The target is an MmcQ-like protein from Gammaproteobacteria.

Target sequence: MNQKDVELFLLSQKAAESGLPFGPQALVFKVMGKMFAVVSQQEAVARVTLKGTPADVAFLVDEFAAIKPGYYMDKKHWMTISLSGEIDDGMLQDLIIRSYHLVVAKLKKSERDRLTQQE

Starting minibinder: MSVDERMDKILEKIKELLKEEPNVMFFVFPPEGGEGIVIGVIPTDDDVDEEKLEKLKEAFRRLAELANKYGVSLEEIHRKLNKVMDEVSQ

Folding the sequences together gives this model.
Amino acid sequence: MNQKDVELFLLSQKAAESGLPFGPQALVFKVMGKMFAVVSQQEAVARVTLKGTPADVAFLVDEFAAIKPGYYMDKKHWMTISLSGEIDDGMLQDLIIRSYHLVVAKLKKSERDRLTQQE
Amino acid sequence: MSVDERMDKILEKIKELLKEEPNVMFFVFPPEGGEGIVIGVIPTDDDVDEEKLEKLKEAFRRLAELANKYGVSLEEIHRKLNKVMDEVSQ
Repeated sequence: MNQKDVELFLLSQKAAESGLPFGPQALVFKVMGKMFAVVSQQEAVARVTLKGTPADVAFLVDEFAAIKPGYYMDKKHWMTISLSGEIDDGMLQDLIIRSYHLVVAKLKKSERDRLTQQE
Repeated sequence: MSVDERMDKILEKIKELLKEEPNVMFFVFPPEGGEGIVIGVIPTDDDVDEEKLEKLKEAFRRLAELANKYGVSLEEIHRKLNKVMDEVSQ
């Protein structure tokens, strides 16, 4: 998946919204006001930053050269994945879905109710 | 006090604030249409402590001001802040 493919997949998640709070170099993705992903370029390399459990982040950072602790944020709960081709599409999609659901799992009942009502 | 010592003092304050409020993202970028650096800070969660967020924004603003005054590069500020995040996340 290239950068555009990743952005489209992130936006395909229910109620996902994106914005440029820092300008064009970082595209931030939120669900119900909570961040679940960031797409950025650094040194002309496209990257996606995703939320994970501390155990998953520590394991994935150790196992994959393309995965580093989160850039510009809490390194225990966030990981930054280089779109270099090392991480296959299926794994990348799974990590995106996991990040989205970690955020959704922490929503308040009113926020989850609004999410369920959105078509 | 040297530029480096003043920067380290601000960076130590940022480190303390990030330990107390880790649910933020920051980003270092050039201002639109200009030269220099801007450091933006946003919450990653809307439950963020607004008072701590404002103190953190102010500390980052002071760091950017100092960097711009003395011509410190975006790359050097990026490296210093990434090191702070490594230390906070231990």

Nothing here was measured: every structure and outcome is a computed prediction.

The first trial was M25→V + F26→A. Relative to the starting binder, the pair made the predicted interaction weaker. Both positions lay on the binder's first strand. M25 had reached target F22, M35, V38 and M73, whereas valine kept only M35 and M73. Alanine preserved the backbone hydrogen bond from position 26 to target Y72 but lost the ring's packing against it. Either loss could have mattered, and the starting design remained the current lead.

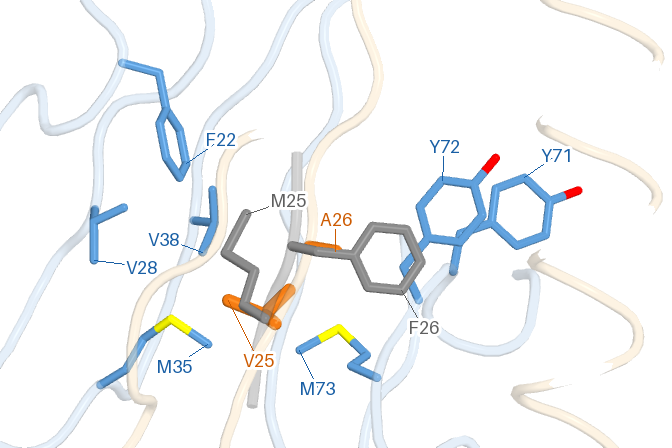
M25→V + F26→A, with old side chains in gray, new ones in orange and target residues, including F22, M35, Y72 and M73, in blue. Each close-up shows one of several predicted models, with close polar atoms joined by dashes; only those that persist from model to model count as bonds in the text.

Next came M25→G + F29→Q, which our model suggested hindered recognition of the target. With no side chain, position 25 only grazed target Y72 and M73. Farther along the strand, glutamine lay against target Q25, where phenylalanine had met F22. Both changes withdrew hydrophobic contact from that target ring, a possible cost in combination, and neither was kept.

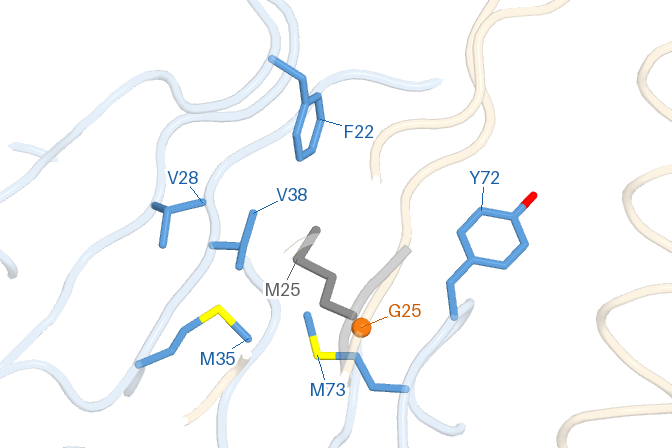
M25→G near target F22, M35, V38, Y72 and M73.

The M25→L + F26→L + I42→S variant probably bound far worse, going by the prediction. The original residues had covered target P21, F22, M35, V38, Y72 and M73, with binder I42 contributing from the second strand. Putting a small polar serine on this hydrophobic surface may have hurt, but the variant could not be placed reliably on the target, so its contacts offered no explanation. It was discarded.

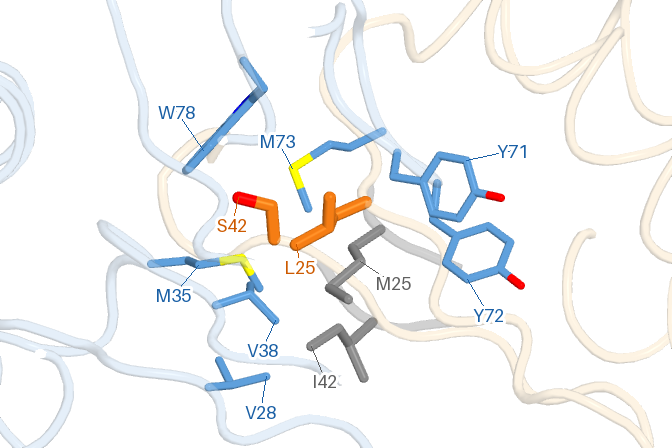
M25→L and I42→S, with the variant laid onto the earlier design's pose, near target V28, M35, V38 and M73.

Versus the current lead, G40→D was predicted to bind about equally well. Glycine on the second strand had hardly reached target F22, and aspartate now rested against it. A carboxylate is a poor partner for an aromatic face, which may be why the added contact brought no benefit. Glycine stayed.

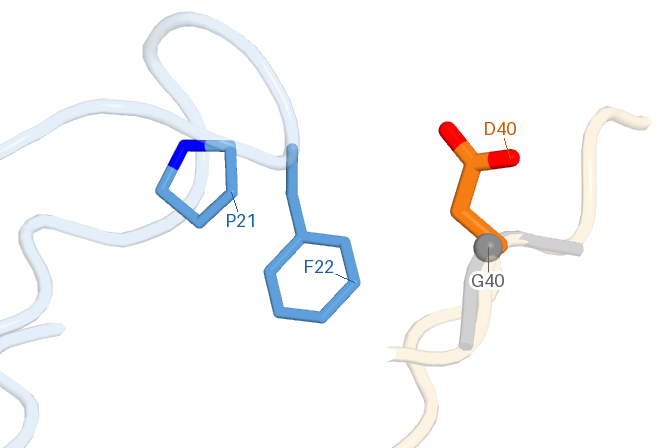
G40→D beside target P21 and F22.

With N82→E in place, the modelled binder appeared to match the current lead. Asparagine on the third helix had hydrogen-bonded to target K75. Glutamate made a salt bridge there, and also touched target Y72 and hydrogen-bonded to its backbone. Surface charge pairs often barely repay the cost of shedding water, which could explain the tie. The change was not adopted.

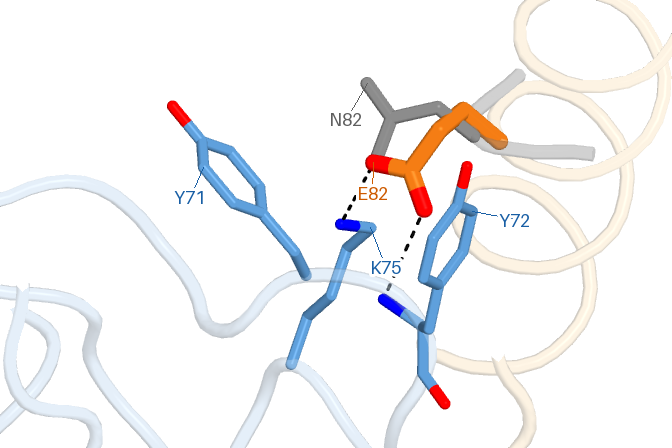
N82→E with target Y71, Y72 and K75.

Relative to the current lead, G40→F + M85→W made the computed interaction far weaker. Phenylalanine met target F22, while tryptophan on the third helix lay against target Y72 and M73 instead of M73 and K75. Binder S89 lost its hydrogen bond to the backbone of target K75, and binder I42 lost touch with target M35. Together the bulky rings may have disturbed the fit, and the pair was dropped.

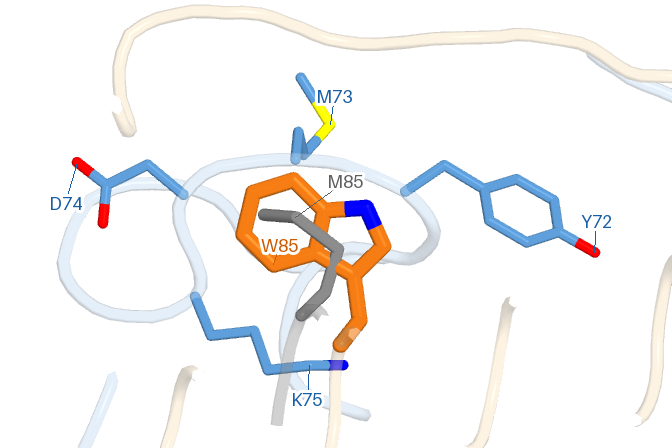
M85→W beside target Y72, M73, D74 and K75.

Our model suggested that D47→S + M85→I hindered recognition of the target. Binder D47, in a loop, had only brushed target K34 and K108, and serine made no lasting contact. Isoleucine kept methionine's contact with target K75 but not with M73. Shorter reach, the loss of a negative charge near lysines, or both could have been responsible. The current lead stood.

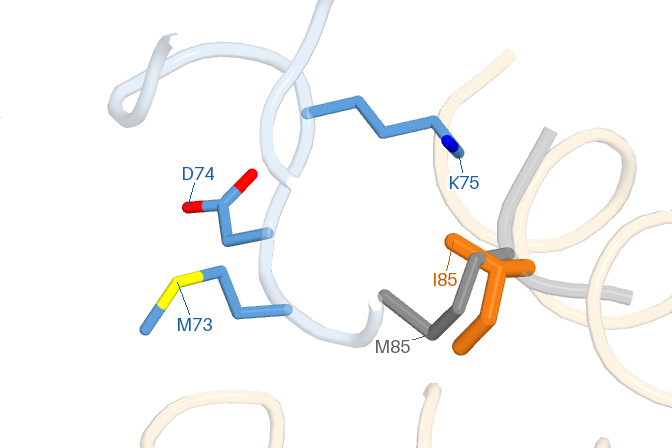
M85→I near target M73, D74 and K75.

The F27→W variant probably bound the target better, according to the model. On the first strand, phenylalanine had sat among target F22, Q25, A26 and Y72. Tryptophan kept those neighbors and extended to target S40 and Q42, suggesting that its larger ring system covered more of the available surface. This variant became the current lead.

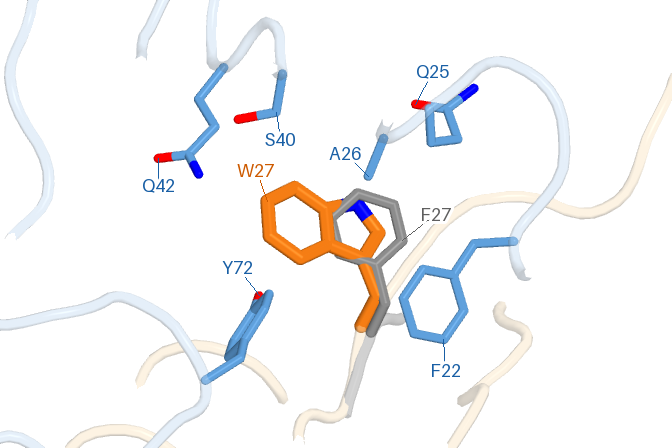
F27→W among target F22, Q25, A26, S40, Q42 and Y72.

Versus that new lead, T44→V was expected to bind about equally well. This loop residue made a backbone-to-backbone hydrogen bond with target M35 and also nestled against it. Valine, nearly the same shape as threonine, did both, so the hydroxyl seemed dispensable. Threonine was retained.

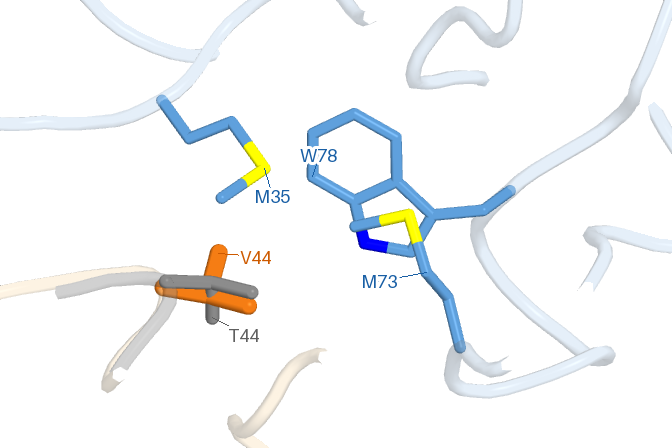
T44→V near target M35, M73 and W78.

With M25→L + M85→W in place, the binder appeared to match the current lead in predicted binding. Leucine kept target F22, M35 and M73, trading V38 for Y72. Tryptophan spread along target Y72 through K75 and hydrogen-bonded to the Y72 backbone, while binder D47 lost a salt bridge to target K108. The pair was not carried forward, but it showed that two changes seen in much poorer variants could be tolerated in different company.

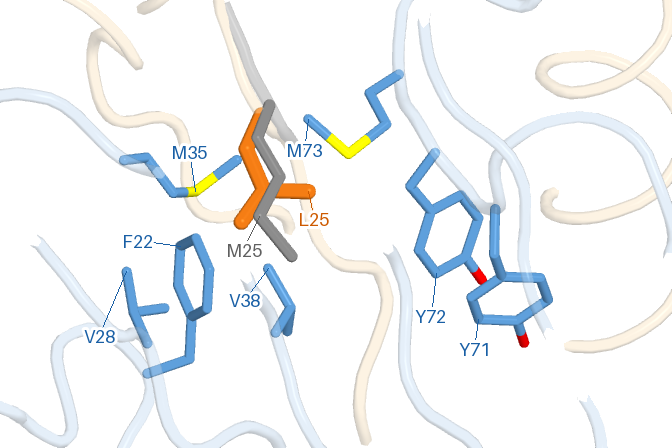
M25→L among target F22, M35, V38, Y72 and M73.

Relative to the current lead, W27→R + F29→W made the predicted interaction stronger. Arginine gave up much of tryptophan's footprint, but it stayed against target F22, reached target Y71 and hydrogen-bonded to that residue's backbone. Its long stem and hydrogen-donating tip suit such a mix of rings and backbone. Binder W29 covered target F22 and Q25, as F29 had.

Elsewhere, binder L81 and M85 settled against target Y72 and binder P22 met target D74, while binder N82 and M85 let go of target K75. The trial could not divide the credit between the two changes, and both entered the current lead.

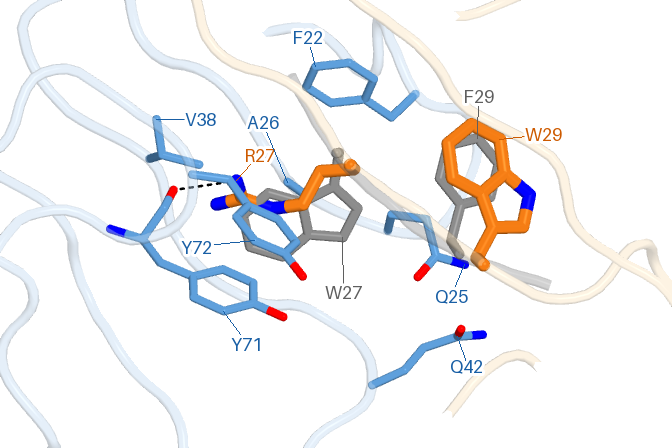
W27→R + F29→W with target F22, Q25, Y71 and Y72.

Our model suggested that V41→A hindered recognition of the target. Valine and alanine on the second strand both made only glancing contact with target F22, so direct contacts did not explain the result. Valine favors strands more than alanine does and may have supported the binder's own fold. It stayed.

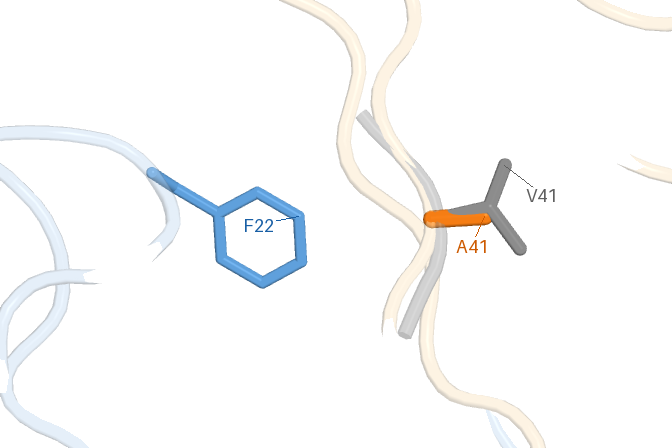
V41→A near target F22.

The M25→A variant was predicted to bind about as well as the current lead. Alanine touched only target M73, giving up F22, M35 and V38. The nearby loop also changed partners: binder T44 lost its backbone bond to target M35 and met W78, and binder D45 switched its salt bridge from target K34 to K51. Methionine's broad contact seemed dispensable in this setting, although the change was not taken up on this result.

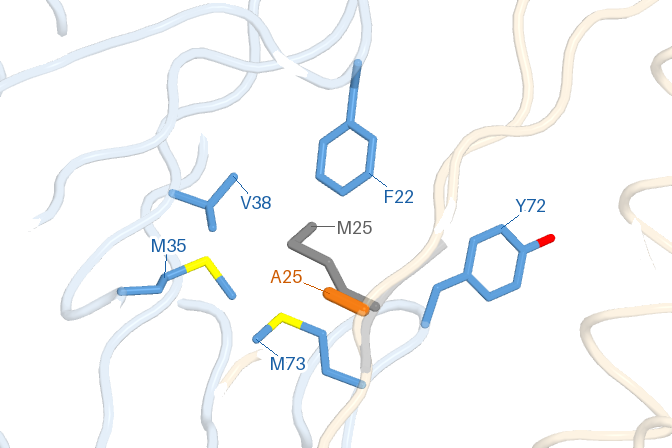
M25→A near target F22, M35, V38 and M73.

Versus the current lead, K55→Q bound about equally well in the model. Neither side chain at this second-helix position made sustained contact with the target, which fitted the neutral outcome. Lysine remained.

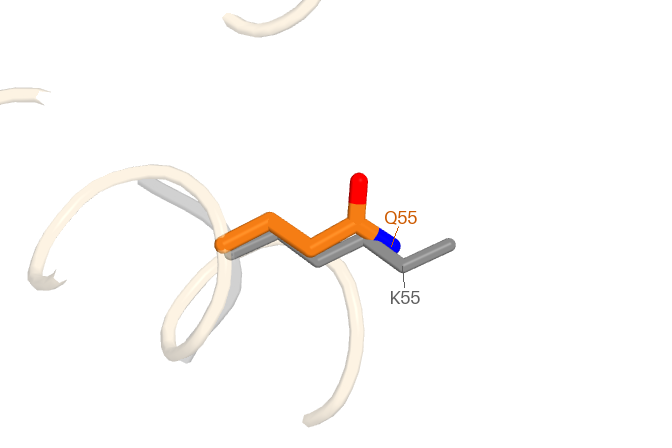
K55→Q, with no target residue close enough to be drawn.

With D45→T in place, the modelled binder appeared to underperform the current lead. The loop aspartate had formed a salt bridge with target K34, and uncharged threonine found no stable partner. This single change suggested that the charge pair was useful, and aspartate was kept.

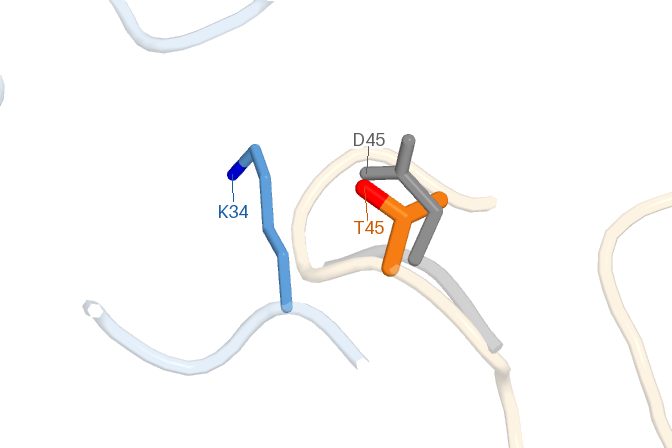
D45→T beside target K34.

Relative to the current lead, R27→F made the computed interaction weaker. The restored phenylalanine lay against target F22, Q25 and Y72 but could not supply arginine's hydrogen bond to the Y71 backbone. Binder L81 and M85 also came away from target Y72, and binder P22 from target D74. Alongside binder W29, the original ring seemed a poorer fit, so arginine stayed.

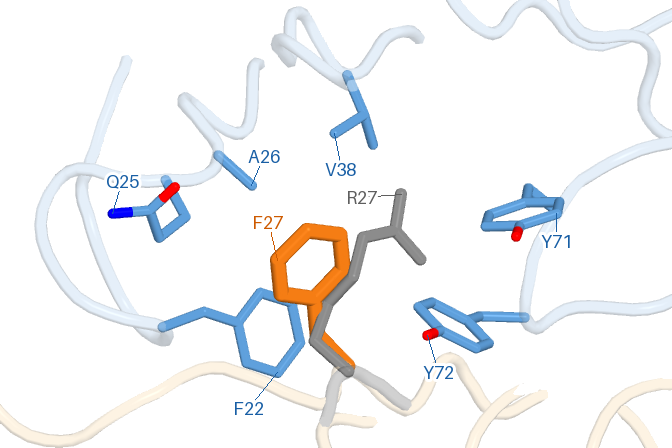
R27→F among target F22, Q25, Y71 and Y72.

Our model suggested that R27→M did not appreciably affect recognition of the target. Methionine touched target F22, Q25, A26 and Y72. Like phenylalanine, it lost the bond to target Y71 and the same contacts from binder P22, L81 and M85, so those losses alone could not explain the previous result. A long, flexible side chain may have been what counted, or renewed contacts from binder N82, M85 and D86 to target K75 may have compensated. The current lead kept arginine.

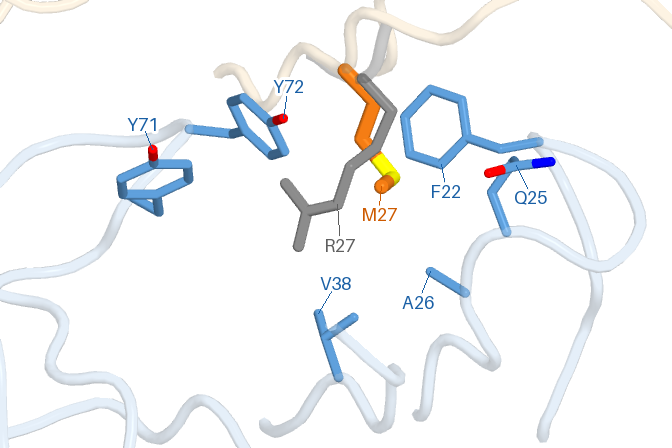
R27→M among target F22, Q25, A26, Y71 and Y72.

The P22→K + M25→A + S89→A variant probably bound the target better, by the model's estimate. Lysine took over proline's loop contact with target D74, placing a positive charge near an acid, though no salt bridge was seen. Binder A25 again touched only target M73, and A89 on the third helix rested against target K75 as serine had. Binder I42 gained contact with target V28. Since M25→A alone had been neutral, the gain presumably involved one or both of its companions. All three were carried forward.

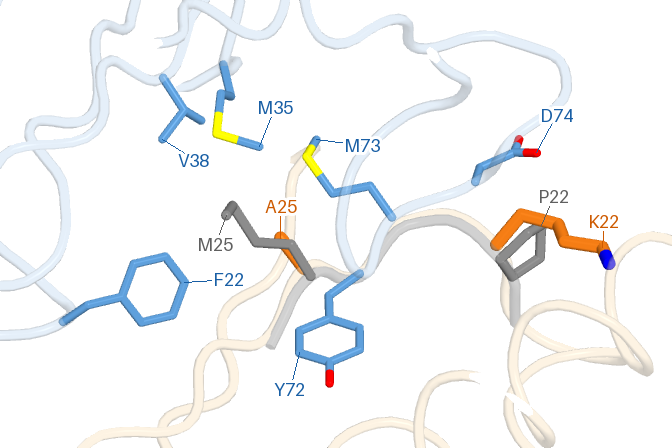
M25→A and P22→K near target F22, M35, M73 and D74.

That variant was the best overall, with predicted binding far better than the start and a confidently modelled interface. It carried P22→K + M25→A + F27→R + F29→W + S89→A.

Final sequence: MSVDERMDKILEKIKELLKEEKNVAFRVWPPEGGEGIVIGVIPTDDDVDEEKLEKLKEAFRRLAELANKYGVSLEEIHRKLNKVMDEVAQ

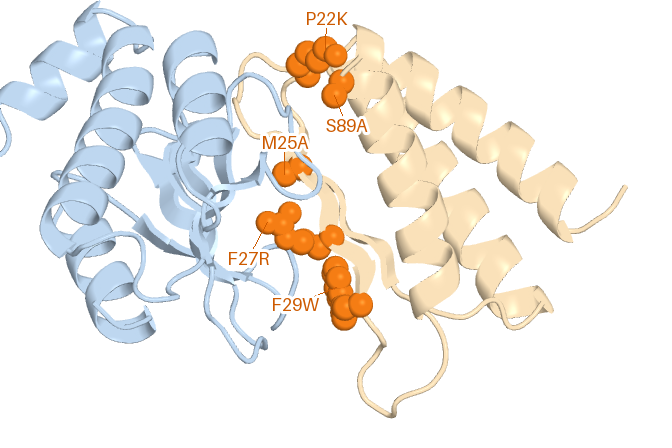
The whole final complex, with the target in pale blue, the binder in pale orange and side chains that differ from the start as orange spheres.

For this target, the predictions favored a binder whose first strand engaged the aromatic target residues F22, Y71 and Y72. Binder F26 supplied a backbone hydrogen bond and ring packing at target Y72, and binder W29 covered target F22 and Q25. Beside that tryptophan, position 27 did best with a long, flexible arginine or methionine. With phenylalanine at 29, tryptophan at 27 had also helped. Binder position 25 could be as small as alanine once R27 and W29 were present.

Around that strand, the favored design kept hydrophobic I42 against target P21, F22, V28 and M35. Threonine or valine served at binder position 44, whose backbone paired with target M35, and an acidic loop, notably D45, faced target K34. On the third helix, binder H78, L81, M85 and A89 lined target Y72, M73 and K75, while binder K22 met target D74 from a loop.

The predictions argued against removing the charge at binder position 45, trimming V41 to alanine, or returning phenylalanine to 27 beside W29. Serine at 42, smaller residues at 26, valine or glycine at 25, glutamine at 29, phenylalanine at 40 and isoleucine at 85 also deserved caution, though each was tried only in combination. Extra contacts were not enough in themselves: acids at binder positions 40 and 82 touched more of the target without improving predicted binding.